# Antibody Fv variants against a sigma factor-like helix-turn-helix protein

The target is a sigma factor-like helix-turn-helix DNA-binding protein from Bacillota.

Target (residues carry no prefix): MDIIKSYKDLCKEIKIWKLRVETYEAEIRAIKKLAKLYGPGDVKGIDYTKPRVQESNQIGFEEALFRLHQLEEHISMHQSTIDEMEELKKEMEERIERLDGLDKKVVYMREIEGKPLREIADELGYSEIYIKKISARNPKEYT

Starting Fv (heavy chain H:, light chain L:, each numbered sequentially): VH: QITLKESGPTLVKPTQTLTLTCTVSGFFLQLFAMHWIRQPPGKALEWLGVINIDDDKYYNAAFMSRLTITKDNSKNQVVLTMNNMDPVDTATYYCARSRNTSLKYKYWGQGTLVTVSS VL: DIQMTQSPSSLSASVGDRVTITCKASQDIDDRLAWYQQKPGKAPKLLIYDASFRRTGVPDRFSGSGYGTDFTFTISSLQPEDIATYFCQQYYSNTLTFGQGTKLEIK

Folding the sequences together gives this model.
């Protein structure tokens, strides 16, 4: 996992991790649909007849149960990471909301809009040195 | 569900080495900093040290000469080794999870009491 | 090391009372302070972080304030389930330190 360098990067990471969970959930639904169709001891619908004829029903069903367990574990672990990132996002938003005046404008433009400090200075009508000082007294709280 | 569980001996003789294992589940261990913290009976918590996501280790100066923290991400385990135990080291030992850059503890193990006596 | 001094060391109050606990740091720690609740035989539970931010799921009767060296933890209306020891923790420095705790009892 790459170091998160901005609020925008955090938002992108949250989306990526949520998409991974959706992928695992889709796989669970597919496996459960197969298990509902065939159930324990009825896996004869799986075509193992060419060129292998074997008693695969119980092995196939047990493999499905094992995969479901793996997927549920993966989802739980991914959700734990998503929850932590969501909490960090909330913490950053609350810190910005508690700022006043110029500090709030600079931090908002730096974090939410993702603007370089020179551009912020130009837009607000201050020297870059002064904006760097304001930015330095409001350090980023993540990585 | 996130869990942290300390395991190891509950009784250690003076001068012996203590080894405690924190086994975790419900999260990717490699993405978080892991701490060891102890609490002597009736006293304040004492931070022992941390192993961060880059495997960098930071120890409390009071303990650093006899303290080692290691991590095995594949086993979901964080191990505390503390040499030359003394009766004053009697405490409940906790593992705790934090973010790498924010060292507040949202998740703690149940703790394990370690008694050091002859 | 940064020393954290709590007061009072123990406190007795009635249900519904406003309870105030203070924590003083030996040096400026900005807002890098957490408050924990610990019930006997249990691990500490994080209530407040960054001096004033309530952890999700913590009742709004719990609050914190302060910046620099002087910090305050408040229970606005004490409930019977709030019997516990409360302590602060600084995470400004790499060597983390905790207050000695305040034991809260119900009259």
């Amino acid at each position: 996992m790459d170091i998160i360098k901005s609020y925008k990067d955090l938002c992108k990471e949250i989306k990526i991790w949520k998409l991974r969970v959706e992928t695992y959930e889709a796989e669970i639904r597919a496996i459960k649909k197969l298990a509902k169709l065939y159930g324990p001891g009825d896996v004869k619908g799986i075509d193992y007849t060419k060129p292998r004829v074997q008693e695969s029903n119980q092995i196939g069903f047990e493999e499905a149960l094992f995969r479901l367990h793996q997927l549920e574990e993966h989802i739980s672990m991914h959700q734990s990471t998503i929850d932590e990132m969501e909490e960090l996002k909330k913490e950053m938003e609350e810190r910005i909301e508690r700022l006043d005046g110029l500090d709030k404008k600079v931090v908002y433009m730096r974090e939410i809009e993702g603007k370089p400090l020179r551009e912020i200075a130009d837009e607000l009508g201050y020297s870059e040195i002064y904006i760097k000082k304001i930015s330095a007294r409001n350090p980023k709280e993540y990585t | 569900q996130i869990t942290l569980k300390e395991s190891g001996p509950t009784l250690v003789k003076p001068t012996q080495t203590l080894t405690l294992t924190c086994t975790v589940s419900g999260f990717f261990l490699q993405l978080f900093a892991m701490h060891w913290i102890r609490q002597p009976p009736g006293k304040a918590l004492e931070w022992l040290g941390v192993i961060n996501i880059d495997d960098d280790k930071y120890y409390n100066a009071a303990f650093m000469s006899r303290l080692t923290i290691t991590k095995d991400n594949s086993k979901n385990q964080v191990v505390l080794t503390m040499n030359n135990m003394d009766p004053v080291d009697t405490a409940t030992y906790y593992c705790a999870r934090s973010r790498n850059t924010s060292l507040k503890y949202k998740y703690w193990g149940q703790g394990t009491l370690v008694t050091v006596s002859s | 090391d940064i020393q954290m001094t709590q007061s009072p060391s123990s406190l007795s109050a009635s249900v519904g009372d406003r309870v105030t606990i203070t924590c003083k740091a030996s040096q400026d720690i900005d807002d890098r302070l957490a408050w924990y609740q610990q019930k006997p035989g249990k691990a500490p539970k994080l209530l407040i972080y960054d001096a004033s931010f309530r952890r999700t799921g913590v009742p709004d009767r719990f609050s914190g304030s302060g910046y620099g060296t002087d910090f305050t933890f408040t229970i606005s209306s004490l409930q019977p389930e709030d019997i516990a020891t409360y302590f602060c923790q600084q995470y400004y420095s790499n060597t983390l330190t905790f207050g000695q705790g305040t034991k809260l009892e119900i009259k």

All structures and effects on binding come from a computational model and are not experimental measurements.

## 1. Position H:104

Against the starting design, K to R at position H:104 is predicted to give a better binder. Both side chains form a salt bridge from CDR-H3 to target E91. Arginine reaches farther and offers more hydrogen-bond donors, which may suit this carboxylate better. Elsewhere, the H:G26 backbone gains a hydrogen bond to S80, while H:I2 loses its packing against S80 and H:T101 against T143, so the effect may not be purely local. This variant becomes the running best.

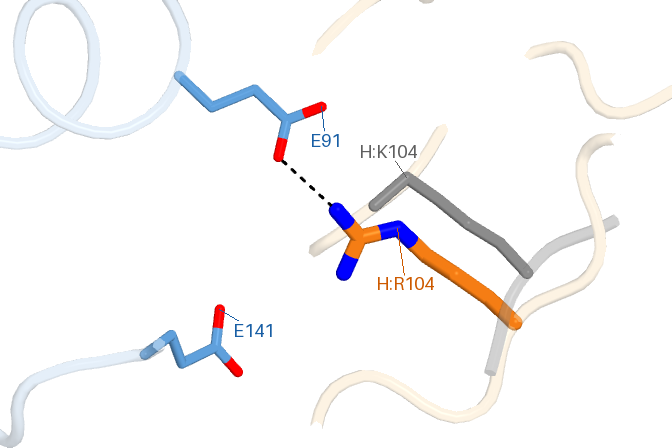
K to R at position H:104 with target E91 and E141; the old side chain is gray, the new one orange and the target residues blue. Here and below, any dashes link polar atoms that lie close in one sampled model; a bond that most other predictions lack is treated as absent in the text.

## 2. Position H:28

With F to T at position H:28, the Fv is expected to bind far worse than the running best. In CDR-H1, H:F28 rests against W17, M77 and H78 on the target's helices, whereas the variant cannot be placed on the target with confidence. Threonine is probably too small and polar to cover this largely hydrophobic patch. Phenylalanine stays.

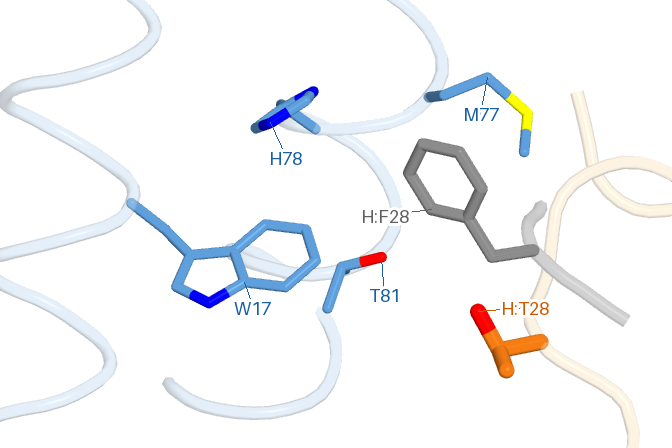
F to T at position H:28, with target W17, M77, H78 and T81.

## 3. Position L:32

Relative to the running best, the variant with R to Y at position L:32 is predicted to bind far worse. L:R32, in CDR-L1, forms a salt bridge with E141, although it also lies near the positive charge of R95. Tyrosine yields no reliable model of the complex. The attraction to E141 plausibly matters more than any repulsion from R95, and arginine is retained.

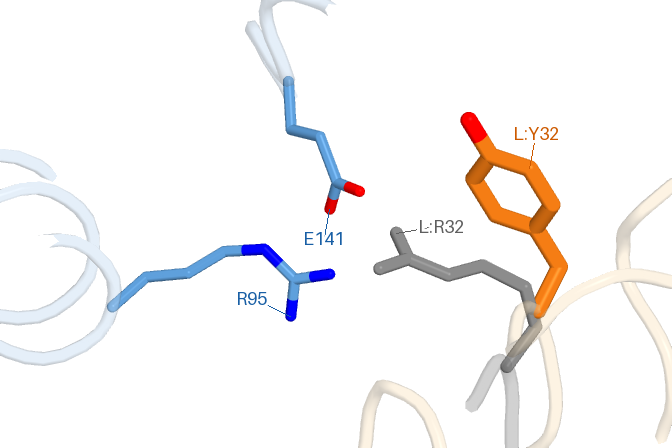
R to Y at position L:32, with target R95 and E141.

## 4. Position L:53

For binding to the target, F to W at position L:53 is computed to be harmful. L:F53, in CDR-L2, lies against E94, R95 and R98; tryptophan keeps E94 and R98 but loses R95. L:S52 also loses its hydrogen bond to R98, while L:Y49 gains one to E91. The larger ring may fit less well along this helix and disturb its neighbour. The running best is unchanged.

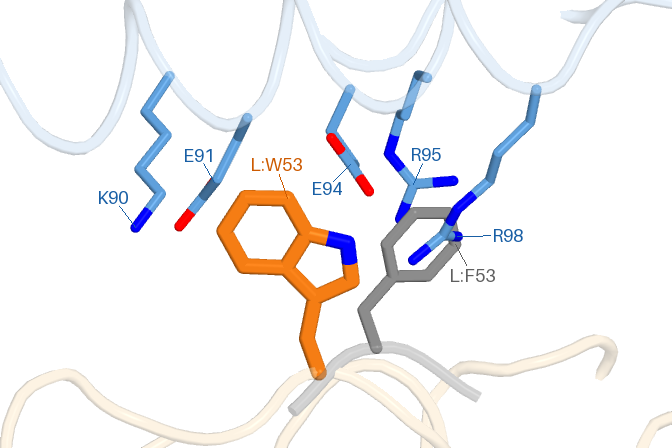
F to W at position L:53, with target K90, E91, E94, R95 and R98.

## 5. Position H:31

The mutation L to R at position H:31 is predicted to make binding looser than in the running best. H:L31, in CDR-H1, contacts M1 and W17. Arginine keeps these partners and also reaches T81, so an added contact need not mean an improvement. A compact nonpolar side chain probably suits M1 and W17 better than a flexible charged one that is costly to desolvate. Leucine is kept.

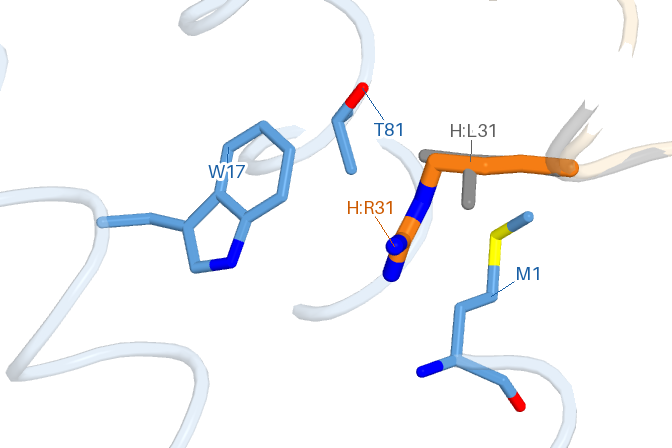
L to R at position H:31, with target M1, W17 and T81.

## 6. Position H:101

Against the running best, T to I at position H:101 is predicted to leave a much poorer binder. H:T101, in CDR-H3, sits against Y142 in the loop at the target's C-terminal end. With isoleucine, the model finds no dependable binding arrangement. Both residues are beta-branched, so the added bulk or the missing hydroxyl may be responsible. The mutation is dropped.

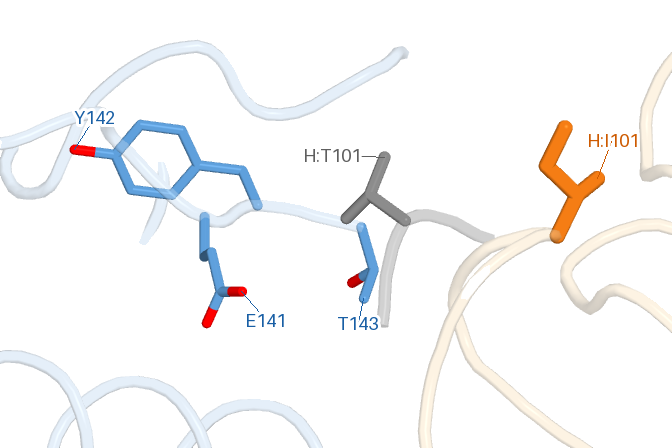
T to I at position H:101, superposed on the earlier design's pose, with target E141, Y142 and T143.

## 7. Positions H:27 and L:32

If F to E at position H:27 and R to N at position L:32 are made together, the Fv is expected to bind far worse. In the running best, H:F27 of CDR-H1 only grazes M77 and S80, while L:R32 pairs with E141. The variant's placement is uncertain. Loss of the charge at L:32 would fit variant 3, but the H:27 mutation may also contribute. Neither is kept.

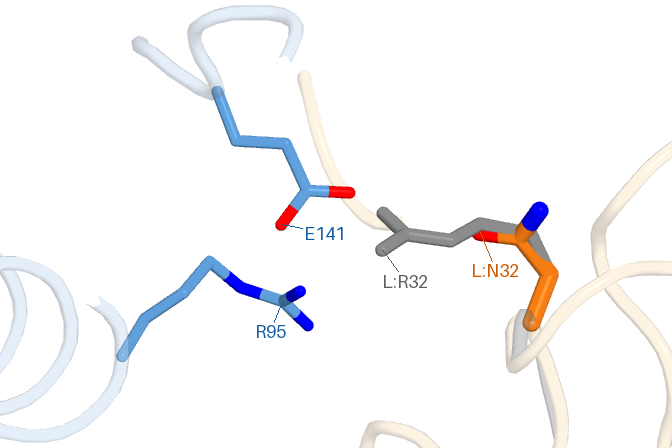
R to N at position L:32, superposed on the earlier design's pose, with target R95 and E141.

## 8. Position H:102

Relative to the running best, the variant with S to R at position H:102 is predicted to bind about the same. This CDR-H3 serine has no lasting contact with the target. Arginine lies against E141 and forms a salt bridge with it, but also approaches the like charge of R95. Attraction and repulsion may roughly cancel, and E141 already has a partner in L:R32. The mutation is not carried forward.

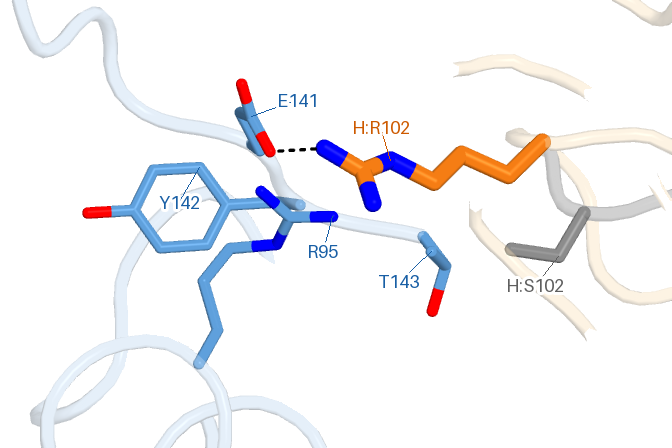
S to R at position H:102, with target R95, E141, Y142 and T143.

## 9. Position H:107

For binding to the target, Y to H at position H:107 is computed to be of little consequence. Either ring, at the end of CDR-H3, makes only glancing contact with E84. So marginal a contact probably does little to distinguish the two side chains. The running best keeps tyrosine.

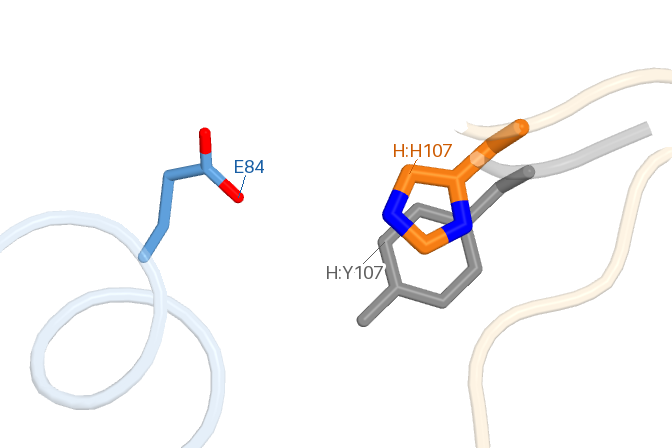
Y to H at position H:107, with target E84.

## 10. Positions H:27 and H:101

Together, F to M at position H:27 and T to M at position H:101 are predicted to make binding far looser than in the running best. Beforehand, H:F27 brushes M77 and S80 and H:T101 rests on Y142; afterwards, the modelled complex is too uncertain to assign contacts. As in variant 6, a larger nonpolar residue may fit poorly at H:101, although the effect of losing the H:27 ring cannot be separated out. Both mutations are dropped.

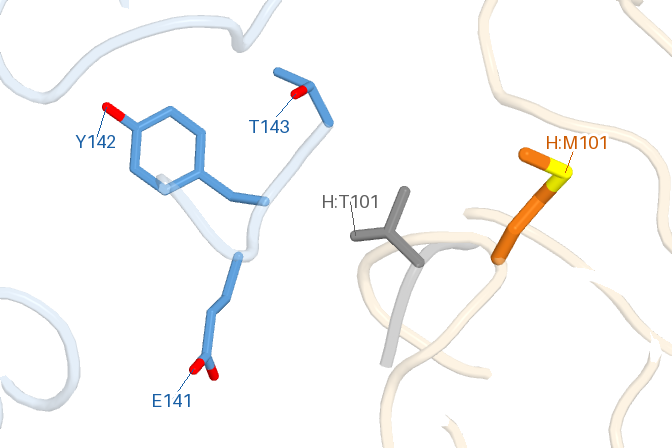
T to M at position H:101, with target E141, Y142 and T143.

## 11. Position H:105

Against the running best, Y to F at position H:105 is predicted to give a better binder. The mutation removes a hydroxyl from a CDR-H3 ring. Neither residue makes persistent contact with the target, so the contacts do not explain the gain; an indirect effect on loop shape is possible. The variant, which also carries H:R104, becomes the running best.

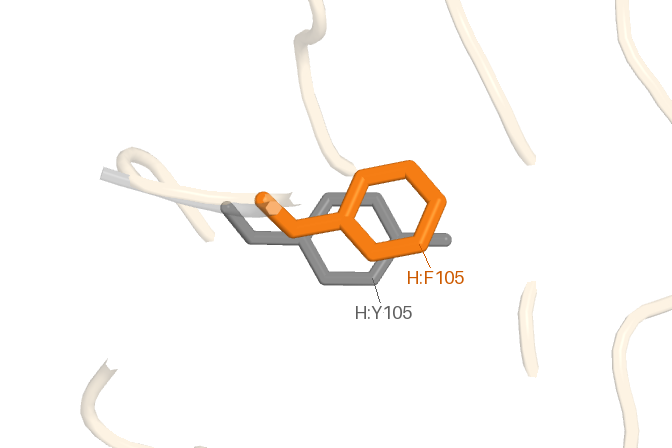
Y to F at position H:105, with no target residue close enough to draw.

## 12. Positions H:52 and H:58

With N to D at position H:52 and Y to D at position H:58, the Fv is expected to bind about as well as the running best. These CDR-H2 positions have no stable contact with the target before or after mutation. The added negative charges are probably too remote to matter, and neither is retained.

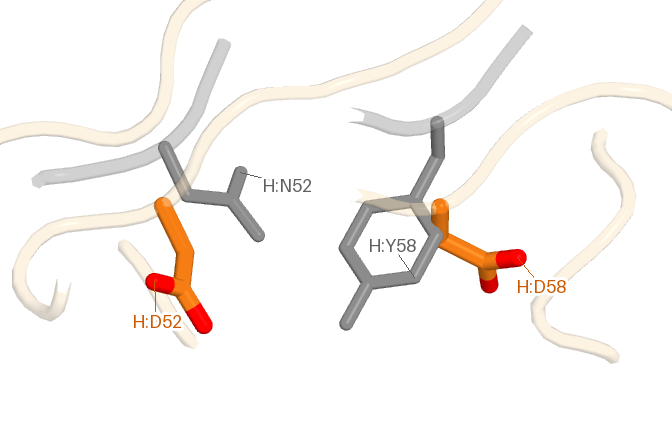
N to D at position H:52 and Y to D at position H:58, with no target residue close enough to draw.

## 13. Position H:103

Relative to the running best, the variant with L to R at position H:103 is predicted to bind much the same. Although it adjoins H:R104 in CDR-H3, this position engages the target steadily with neither leucine nor arginine. A positive charge without a partner appears to add little here. Leucine stays.

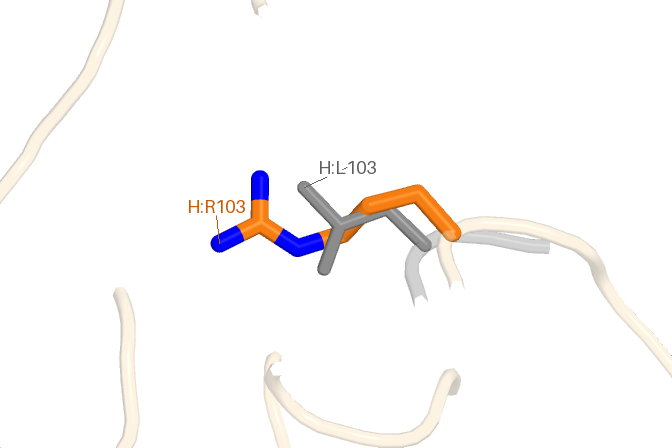
L to R at position H:103, with no target residue close enough to draw.

## 14. Positions H:107 and L:49

For binding to the target, combining Y to N at position H:107 with Y to K at position L:49 is computed to be very harmful. Asparagine gives up the faint contact of H:Y107 with E84. In the light-chain framework, lysine lies against E91 as L:Y49 does, and adds a salt bridge to it. However, the salt bridges from H:R104 to E91 and from L:D31 to R95 disappear, as does the hydrogen bond from the L:S52 backbone to R98. Lysine may compete for E91 and unsettle the surrounding network, though the mutations are not tested separately. Neither is kept.

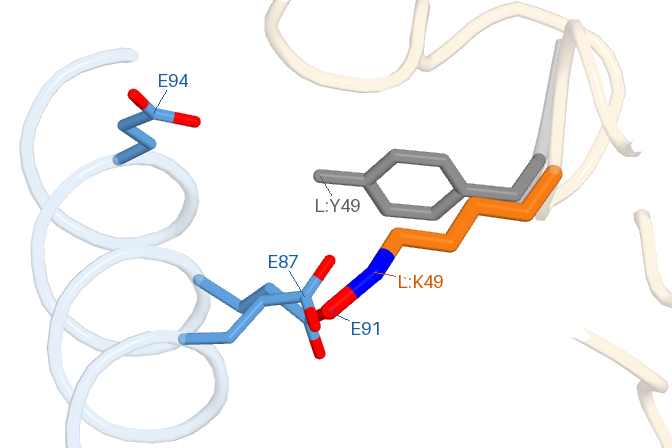
Y to K at position L:49, with target E87, E91 and E94.

## 15. Position H:28

The mutation F to I at position H:28 is predicted to make binding far looser than in the running best. Isoleucine preserves the contacts with W17 and M77 but no longer meets H78. Taken with the threonine of variant 2, this suggests that hydrophobicity alone is insufficient and that the patch needs the reach and flat face of an aromatic ring. Phenylalanine again stays.

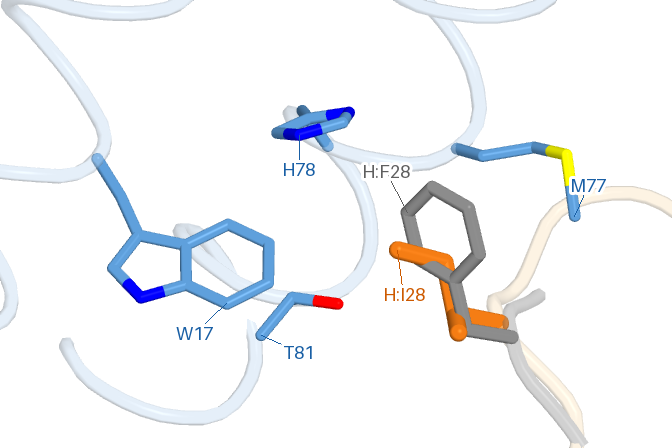
F to I at position H:28, with target W17, M77, H78 and T81.

## 16. Positions H:54 and H:102

Against the running best, D to K at position H:54 together with S to T at position H:102 is predicted to give a better binder. H:54, in CDR-H2, has no persistent target contact in either form. H:T102 lightly touches Y142 and T143, where serine has no steady partner. The added methyl group may help, or the charge reversal may favor the acidic target at long range, but neither mutation can be credited alone. Both enter the running best.

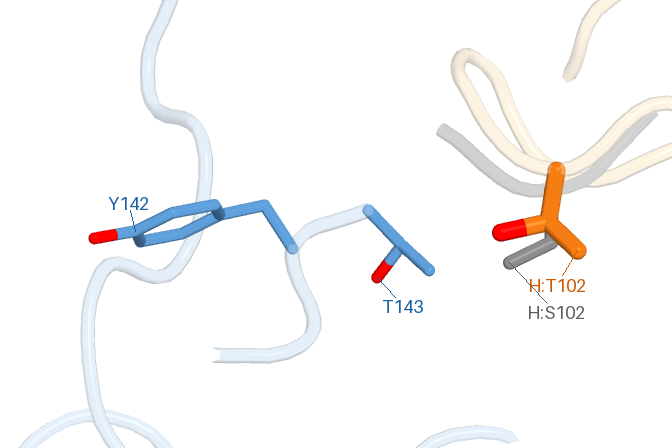
S to T at position H:102, with target Y142 and T143.

## 17. Positions H:99 and H:104

If R to Q at position H:99 and R to L at position H:104 are both made, the Fv is expected to bind far worse than the running best. H:R99 forms salt bridges with E84 and E91 and lies against L88, while H:R104 also pairs with E91. Without these CDR-H3 arginines, no trustworthy complex emerges. Losing positive charge opposite the acidic helix is the likely cause, although each mutation's share is unknown. Both arginines remain.

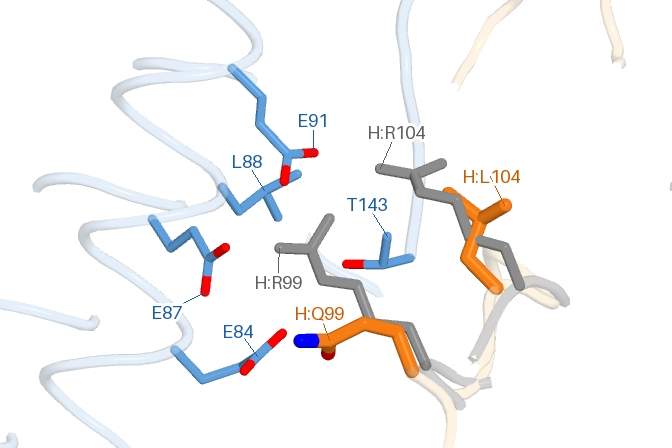
R to Q at position H:99 and R to L at position H:104, superposed on the earlier design's pose, with target E84, E87, L88, E91 and T143.

## Final design and target preferences

The overall best is variant 16, which is predicted to bind far better than the starting design and has a confidently modelled interface. It carries D to K at position H:54, S to T at position H:102, K to R at position H:104 and Y to F at position H:105.

Final Fv: VH: QITLKESGPTLVKPTQTLTLTCTVSGFFLQLFAMHWIRQPPGKALEWLGVINIKDDKYYNAAFMSRLTITKDNSKNQVVLTMNNMDPVDTATYYCARSRNTTLRFKYWGQGTLVTVSS VL: DIQMTQSPSSLSASVGDRVTITCKASQDIDDRLAWYQQKPGKAPKLLIYDASFRRTGVPDRFSGSGYGTDFTFTISSLQPEDIATYFCQQYYSNTLTFGQGTKLEIK

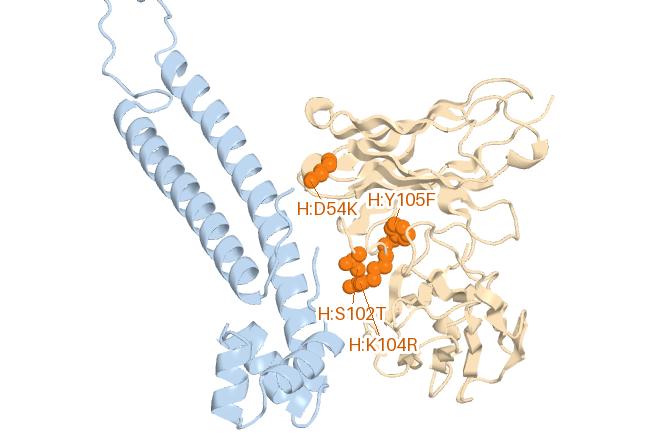
The whole final complex, with the target pale blue, the binder pale orange and the side chains that differ from the start as orange spheres.

The predictions favor positive CDR-H3 side chains matched to the target's helical glutamates: H:R97 with E84, H:R99 with E84 and E91, H:K106 with E87, and arginine in preference to lysine at H:104 with E91. Beside this charged stretch, they favor phenylalanine at H:28 on W17, M77 and H78, and a nonpolar leucine at H:31 on W17. Near Y142, they favor a small polar threonine at H:101, which hydrogen-bonds to the target backbone in the final model.

On the light chain, the favored arrangement pairs L:R32 with E141, and L:D31 and L:D50 with R95. L:Y49 rests on E91, L:S52 hydrogen-bonds to R98, and L:F53 lies across E94, R95 and R98.

The predictions argue against a smaller, nonaromatic residue at H:28, arginine at H:31, tryptophan at L:53 and larger nonpolar residues at H:101. They also disfavor removing the charge at L:32, or at H:99 and H:104 together. Neither variant that adds a salt bridge to an already paired glutamate improves predicted binding, so the models favor preserving the existing charge network and refining CDR-H3 with conservative mutations.